Target, YwpF-like protein: MKTFKLKKLVVIEDVNDKQKRHKINLIDGLIINREDELNRWVIEAFVSSDYIDFFKRFESRESIQLEVKITKETNPPARFTTKMIGMNEMDDKMNVLFIGTIVDERLSDVENTLERLIKEGYKGDELLQQFKKSL

Starting design, a 71-residue minibinder: NVRDYLVWVVLEFDDGRYYLFAIEARGRSEEEALRRVADRVRERVRSVVESFAEDEGLEVVSVYVNVFRLN

Folding the sequences together gives this model.
């Protein structure tokens, strides 16, 4: 298990086909690589309890996109696909836990490439050949 | 059934600063998992408290311990 400082957290949701970005005002946070066979990460946010109603909107969602900055605020952002696994209140503060996997930008590029090629009319073996050329 | 748990600890210091850490634990219940790592948690808390007192002149005012089941 490797633990890192969570320096920035953005919750990303799609609302009416538009991406909405919610920057979370962290008091503090941790991000944990479990180093298990599932390659899952835990993201822990320590925030004001004013966020209770906001995070309750996400409690039952099967997929929550998070963008984080790890260790230093100047580091490049990382994206995670997660699910919320816990919320606890502690006086006027709360913690929120997410578990999930890091988004591989190369896989995201793969998906965008395939969508483009399909839009351009490539099918079957031709689609596969065009996709292989783009690697 | 033996499950994975996360023991999450928050230390609050007298200047309003926080220190967070986590320890992974296994057990058949939340209570058993916490009991298995209790000495590690106490040791880590003591080490951090001593470090902040020595390096920063700060004292701890609150300790929060939360346990979450991971699976």
């Amino acid at each position: 298990m490797k633990t890192f400082k969570l320096k920035k957290l953005v919750v990303i949701e799609d609302v009416n086909d538009k991406q909405k970005r919610h920057k979370i005002n962290l008091i503090d946070g941790l991000i944990i690589n479990r180093e298990d066979e599932l390659n899952r990460w835990v993201i822990e946010a320590f925030v004001s309890s004013d966020y209770i109603d906001f995070f309750k909107r996400f409690e039952s969602r099967e997929s929550i996109q998070l963008e984080v900055k790890i260790t230093k605020e100047t580091n490049p952002p990382a994206r995670f696909t997660t699910k919320m696994i816990g919320m606890n209140e502690m006086d006027d503060k709360m913690n929120v836990l997410f578990i999930g996997t890091i988004v591989d930008e190369r896989l995201s590029d793969v998906e965008n490439t395939l969508e483009r090629l399909i839009k351009e009319g490539y099918k079957g073996d031709e689609l596969l050949q065009q996709f292989k050329k783009s690697l | 059934n033996v499950r994975d748990y996360l023991v999450w600890v928050v230390l609050e210091f007298d200047d309003g600063r926080y220190y967070l850490f986590a320890i992974e634990a296994r057990g058949r219940s939340e209570e058993e998992a916490l009991r298995r790592v209790a000495d590690r948690v106490r040791e880590r808390v003591r080490s951090v408290v001593e470090s902040f007192a020595e390096d920063e002149g700060l004292e701890v005012v609150s300790v929060y311990v939360n346990v979450f089941r991971l699976n």

The site lies mostly on the target's β-strands. It mixes hydrophobic side chains (Ile27, Leu30, Ile32, Phe46, Met90, Leu97) with polar ones (Glu44, Asn88, Lys93, Asn95), and the target's loops add Arg34 and Asp91. The binder meets this surface with three strands of its own.

All structures and outcomes here are computed rather than measured, with each effect coming from a comparison of predicted interfaces. Every candidate is made by mutating the working design, the best binder up to that point, and is judged against it.

## Candidate 1: L70W

With L70W, computed binding goes down. Leu70 sits in a binder loop and rests against target Arg34. The tryptophan version cannot be placed reliably on the target, so its contacts are unknown, though the indole may be too bulky for this spot. Leucine stays.

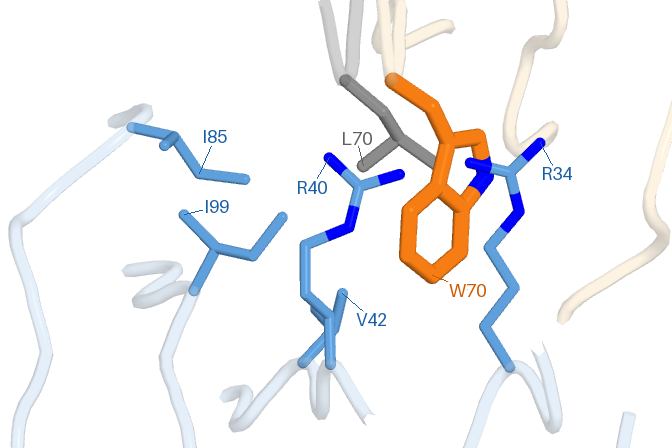
L70W near target Arg34, Val42 and Ile85, with the old side chain in gray, the new one in orange and target residues in blue. Each close-up shows one of several predicted models, with close polar atoms joined by dashes; the description keeps to bonds found in a majority of the models.

## Candidate 2: D4A/L70S

The D4A/L70S candidate is expected to be a weaker binder. Both original residues engage target Arg34: Asp4, on the binder's first strand, through a salt bridge, and Leu70 through packing. The mutations remove the charge and much of the hydrophobic surface, but the modelled complex is uncertain and neither can be blamed alone.

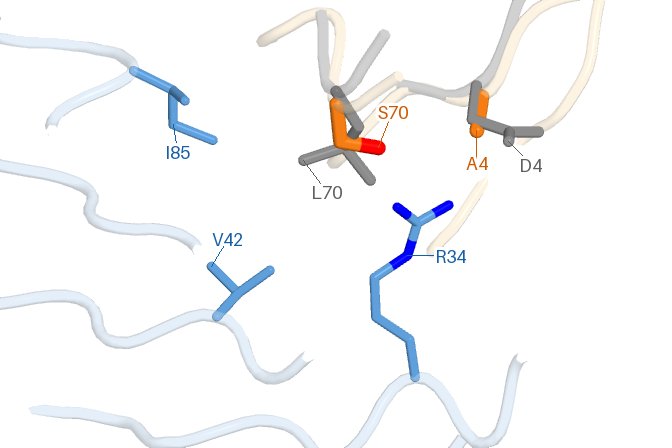
D4A and L70S with target Arg34, Val42 and Ile85.

## Candidate 3: S62K

S62K is predicted to stabilize the complex. Ser62, on the binder's third strand, has no lasting contact with the target. Lysine is longer and positively charged, and it reaches target Asp91 to form a salt bridge, which probably accounts for the gain. S62K joins the working design.

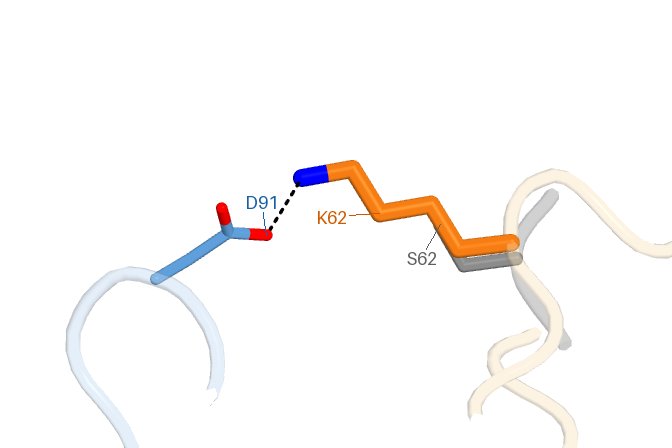
S62K beside target Asp91.

## Candidate 4: R35S

R35S leaves computed binding about where it was. Position 35 is on the binder's helix, and neither arginine nor serine keeps up a contact with the target, so the interface has little to gain or lose. The mutation is not adopted here.

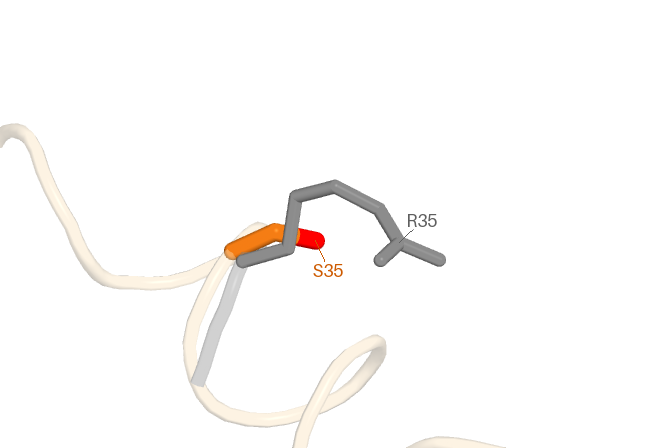
R35S, with no target residue near enough to be drawn.

## Candidate 5: L6S

L6S is predicted to destabilize the complex. From the binder's first strand, Leu6 lies against target Ile32, whereas serine finds no consistent partner. A small polar side chain likely leaves this hydrophobic patch poorly covered. The working design keeps Leu6.

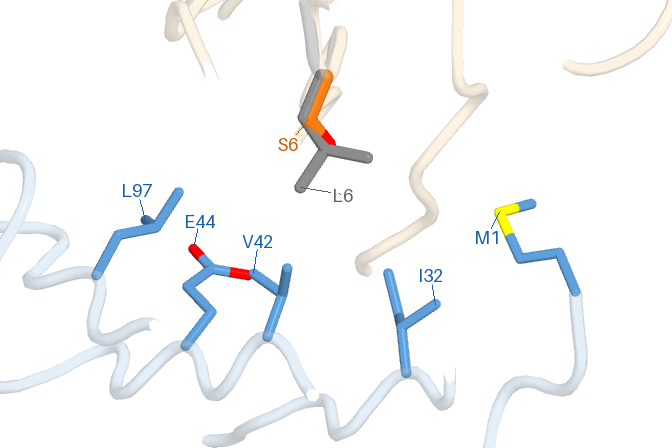
L6S among target Ile32, Val42, Glu44 and Leu97.

## Candidate 6: L70Q

Computed binding goes down sharply with L70Q. Binder Leu70 offers a branched nonpolar surface to target Arg34, and glutamine puts a polar amide in its place. That may suit the spot poorly, but no dependable arrangement of the complex emerges to explain so large a drop. The mutation is set aside.

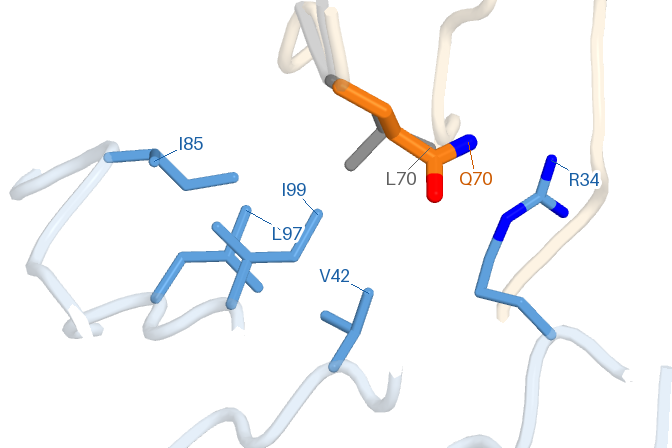
L70Q with target Arg34, Val42, Ile85 and Leu97.

## Candidate 7: A22L/F68Y

The A22L/F68Y candidate is expected to be a much weaker binder. Ala22, on the binder's second strand, only grazes target Met1, Leu30 and Ile32. Phe68, on its third strand, lies across target Gly86, Asn88, Asn95 and Leu97.

How the mutant sits on the target is unresolved. Leucine could crowd its neighbours, or the tyrosine hydroxyl could be buried without a partner, and the pair cannot separate these possibilities. Neither mutation is kept.

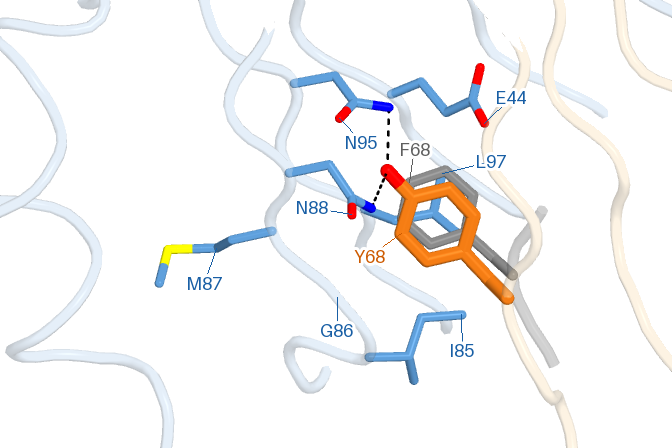
F68Y near target Gly86, Asn88, Asn95 and Leu97.

## Candidate 8: F21N

F21N lowers computed binding. At this position on the binder's second strand, phenylalanine and asparagine both just brush target Leu30, so the contacts do not explain the loss. Asparagine is generally less suited to β-strands and might unsettle the binder's own sheet. Phe21 remains.

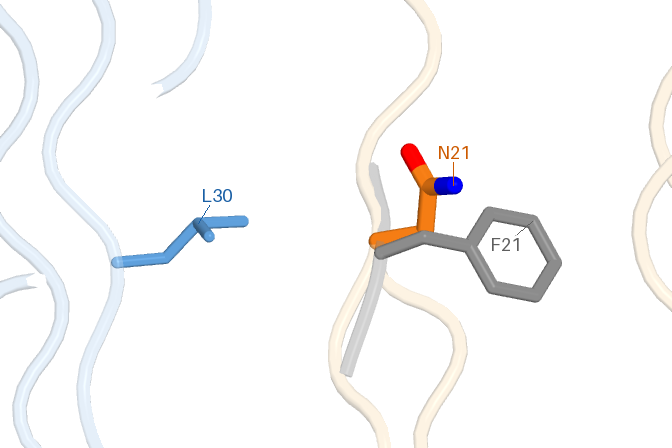
F21N beside target Leu30.

## Candidate 9: Y18E

Y18E is predicted to destabilize the complex severely. Tyr18, on the binder's second strand, sets its ring against target Ile27 and Phe46. The glutamate version has no trustworthy placement, but a carboxylate is plausibly a poor substitute for an aromatic ring next to these hydrophobic residues. Tyr18 is retained.

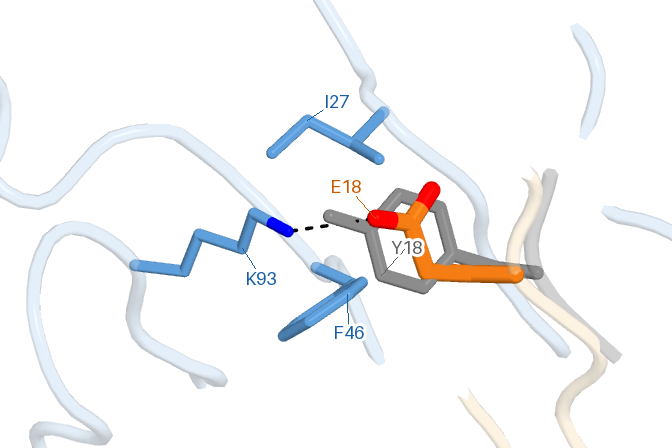
Y18E with target Ile27, Phe46 and Lys93.

## Candidate 10: V10A/R35S

With V10A/R35S, computed binding goes up by a large margin. Val10, on the binder's first strand, presses against target Phe46, while alanine hardly reaches it. Binder Tyr64 now settles against that phenylalanine and gives up its hydrogen bond to target Asp91.

Binder position 35 still has no regular target contact, and R35S alone makes little difference in candidate 4, so V10A is the likely cause. The smaller side chain seems to make room for the aromatic rings to meet. Both mutations enter the working design alongside S62K.

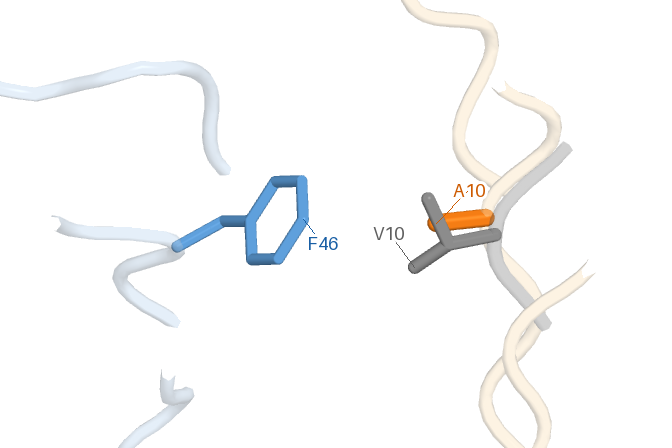
V10A next to target Phe46.

## Candidate 11: D4L/L6F

D4L/L6F is expected to give a weaker binder. On the binder's first strand, Asp4 loses its salt bridge to target Arg34, which the new leucine only skims. Binder Leu6 contacts target Ile32 and Leu97 in the working design, and phenylalanine keeps the former while trading the latter for target Val42. The lost charge pair is a plausible cause, though the altered packing may also contribute. Both mutations are dropped.

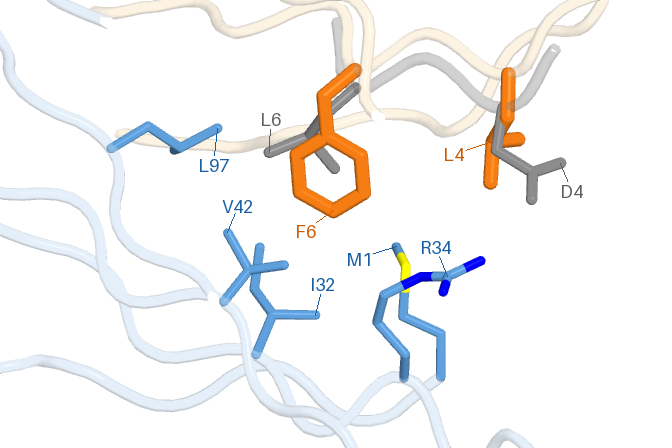
D4L and L6F with target Ile32, Arg34, Val42 and Leu97.

## Candidate 12: W8R

Computed binding is essentially unchanged by W8R. Trp8, on the binder's first strand, hydrogen-bonds to target Glu44 and lies against target Glu44, Phe46, Met90 and Asn95. Arginine instead forms a salt bridge with that glutamate and rests against it and target Leu30.

Nearby, binder Tyr64 leaves target Phe46 for Lys93 and regains its hydrogen bond to target Asp91, while binder Phe68 loses contact with target Asn95. The new charge pair appears to offset the lost aromatic packing. The working design keeps Trp8.

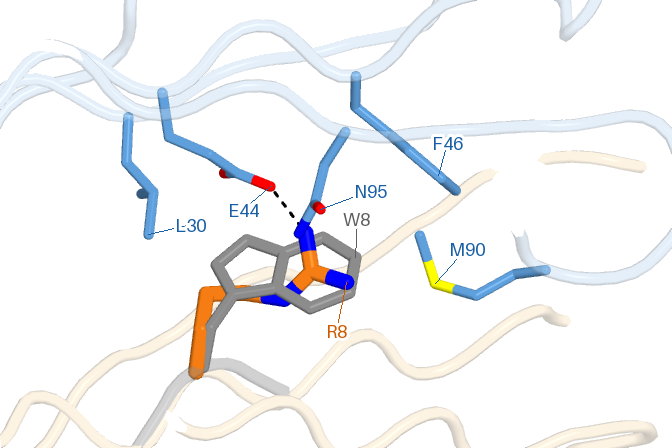
W8R among target Leu30, Glu44, Phe46, Met90 and Asn95.

## Candidate 13: L70T

L70T is predicted to make the complex less stable. Threonine hydrogen-bonds to target Arg34 where binder Leu70 packs against it. The bond apparently does not repay the lost packing, perhaps because water can satisfy the same polar groups. Leucine again stays.

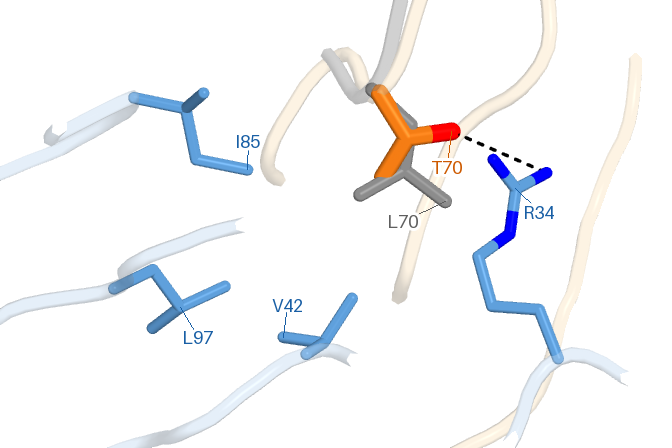
L70T near target Arg34, Val42, Ile85 and Leu97.

## Candidate 14: A22Y

A22Y sends computed binding down steeply. Binder Ala22 makes only glancing contact with target Met1, Leu30 and Ile32. Tyrosine packs against target Met1, Thr3 and Ile32 and hydrogen-bonds to the threonine, so the contacts alone would not suggest a loss. One possibility is that fitting the ring strains the rest of the interface. Ala22 is retained.

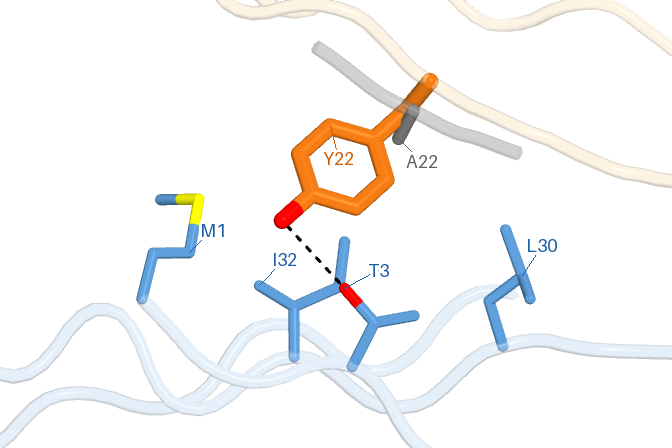
A22Y with target Met1, Thr3, Leu30 and Ile32.

## Candidate 15: W8H

The W8H candidate is expected to be a far weaker binder. Histidine keeps the hydrogen bond and packing with target Glu44 and adds a hydrogen bond to target Asn95, but lacks tryptophan's packing against target Phe46, Met90 and Asn95. Binder Tyr64 exchanges its contact with target Phe46 for a hydrogen bond to Asp91, and binder Asn66 loses its bond to target Asn95.

Histidine, like arginine, gives up the broad indole surface, but it forms no salt bridge in return, which may explain their different outcomes. Trp8 stays.

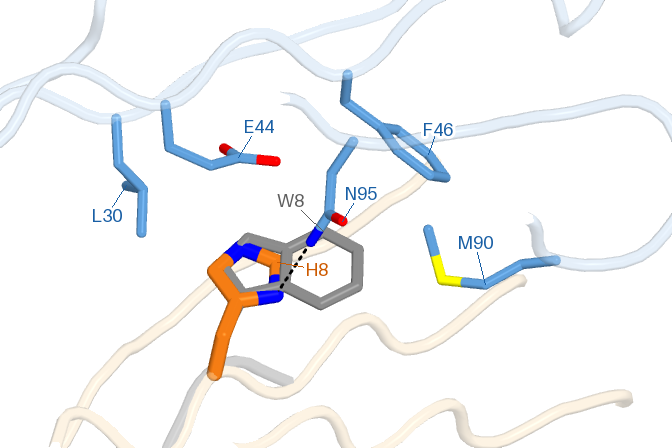
W8H near target Glu44, Phe46, Met90 and Asn95.

## Candidate 16: N66S

N66S is expected to give a stronger binder. Asn66, on the binder's third strand, leans on target Asn88 and hydrogen-bonds to target Asn95. Serine hydrogen-bonds to both and also contacts target Met90. In addition, binder Ala10 now packs against target Phe46, and binder Tyr64 against target Lys93. The shorter polar side chain may let the surfaces fit more closely. N66S is carried forward.

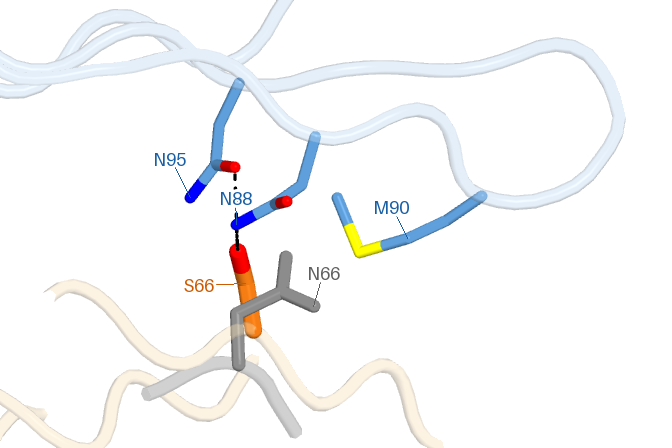
N66S with target Asn88, Met90 and Asn95.

## Candidate 17: V65I

V65I is predicted to leave the stability of the complex about the same. Val65, on the binder's third strand, has only marginal contact with target Met90, and so does isoleucine. Both are β-branched and suit a strand, and the extra carbon seems to add nothing useful. Valine is kept.

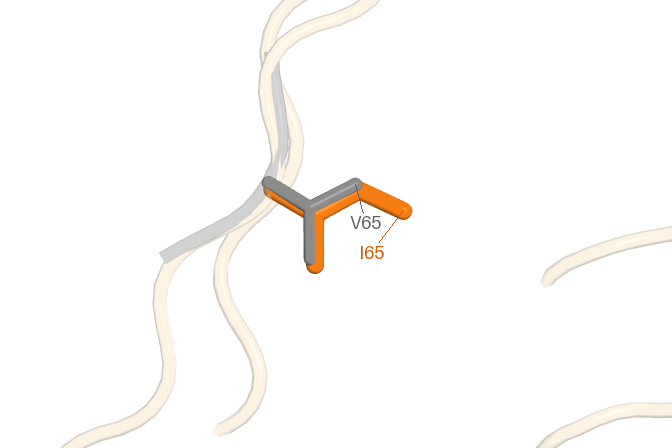
V65I, with no target residue within drawing distance.

## Candidate 18: L6S

When L6S is made in the present working design, computed binding goes down heavily. Binder Leu6 here covers target Leu97 as well as Ile32, and serine holds on to neither. The penalty is larger than in candidate 5, possibly because leucine now has more packing to lose. The mutation is not taken up.

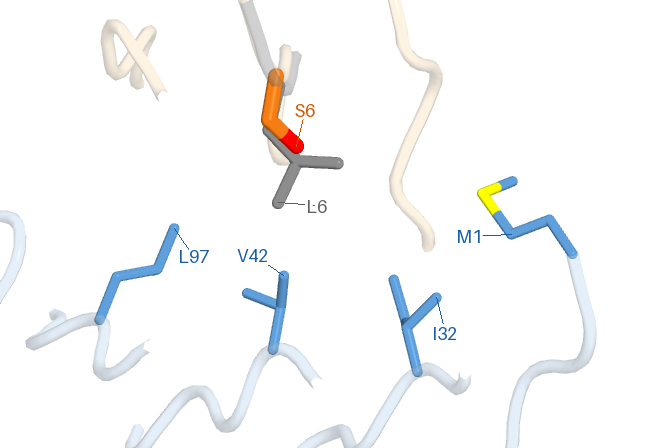
L6S beside target Met1, Ile32, Val42 and Leu97.

## The final design

The best design overall is candidate 16, which carries V10A/R35S/S62K/N66S. It is expected to be a much stronger binder than the starting design, and its interface is predicted with confidence.

Final sequence: NVRDYLVWVALEFDDGRYYLFAIEARGRSEEEALSRVADRVRERVRSVVESFAEDEGLEVVKVYVSVFRLN

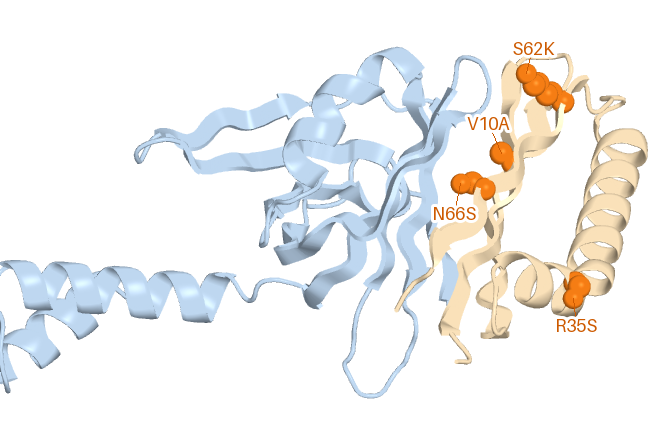
The whole final complex, with the target in pale blue, the binder in pale orange and the side chains that differ from the start as orange spheres.

## What the target wants from a binder

The predictions favor aromatic packing around target Phe46, supplied by binder Trp8, Tyr18 and Tyr64, with a small residue at binder position 10 that appears to leave them room. Binder position 8 also partners target Glu44, and tryptophan and arginine serve about equally well there. The binder extends this core with Leu6 against target Ile32 and Leu97, Leu20 along target Asp28 to Leu30, and Phe68 over target Gly86, Met87, Asn95 and Leu97.

Among polar contacts, the predictions favor a long positive side chain at binder position 62 for target Asp91, and a small hydrogen-bonding one at 66 for target Asn88 and Asn95. The best design also keeps its acidic Asp4 and Glu24 paired with target Arg34, and its Val67 makes a backbone hydrogen bond to target Asn88.

On the binder, the predictions argue against serine at 6, histidine at 8, glutamate at 18, asparagine at 21 and a bulky ring at 22. They also prefer leucine at 70 to every replacement tried, although it is not among the final design's main contacts. Side chains that fit the available space and preserve the surrounding packing tend to be favored over those that merely add a hydrogen bond.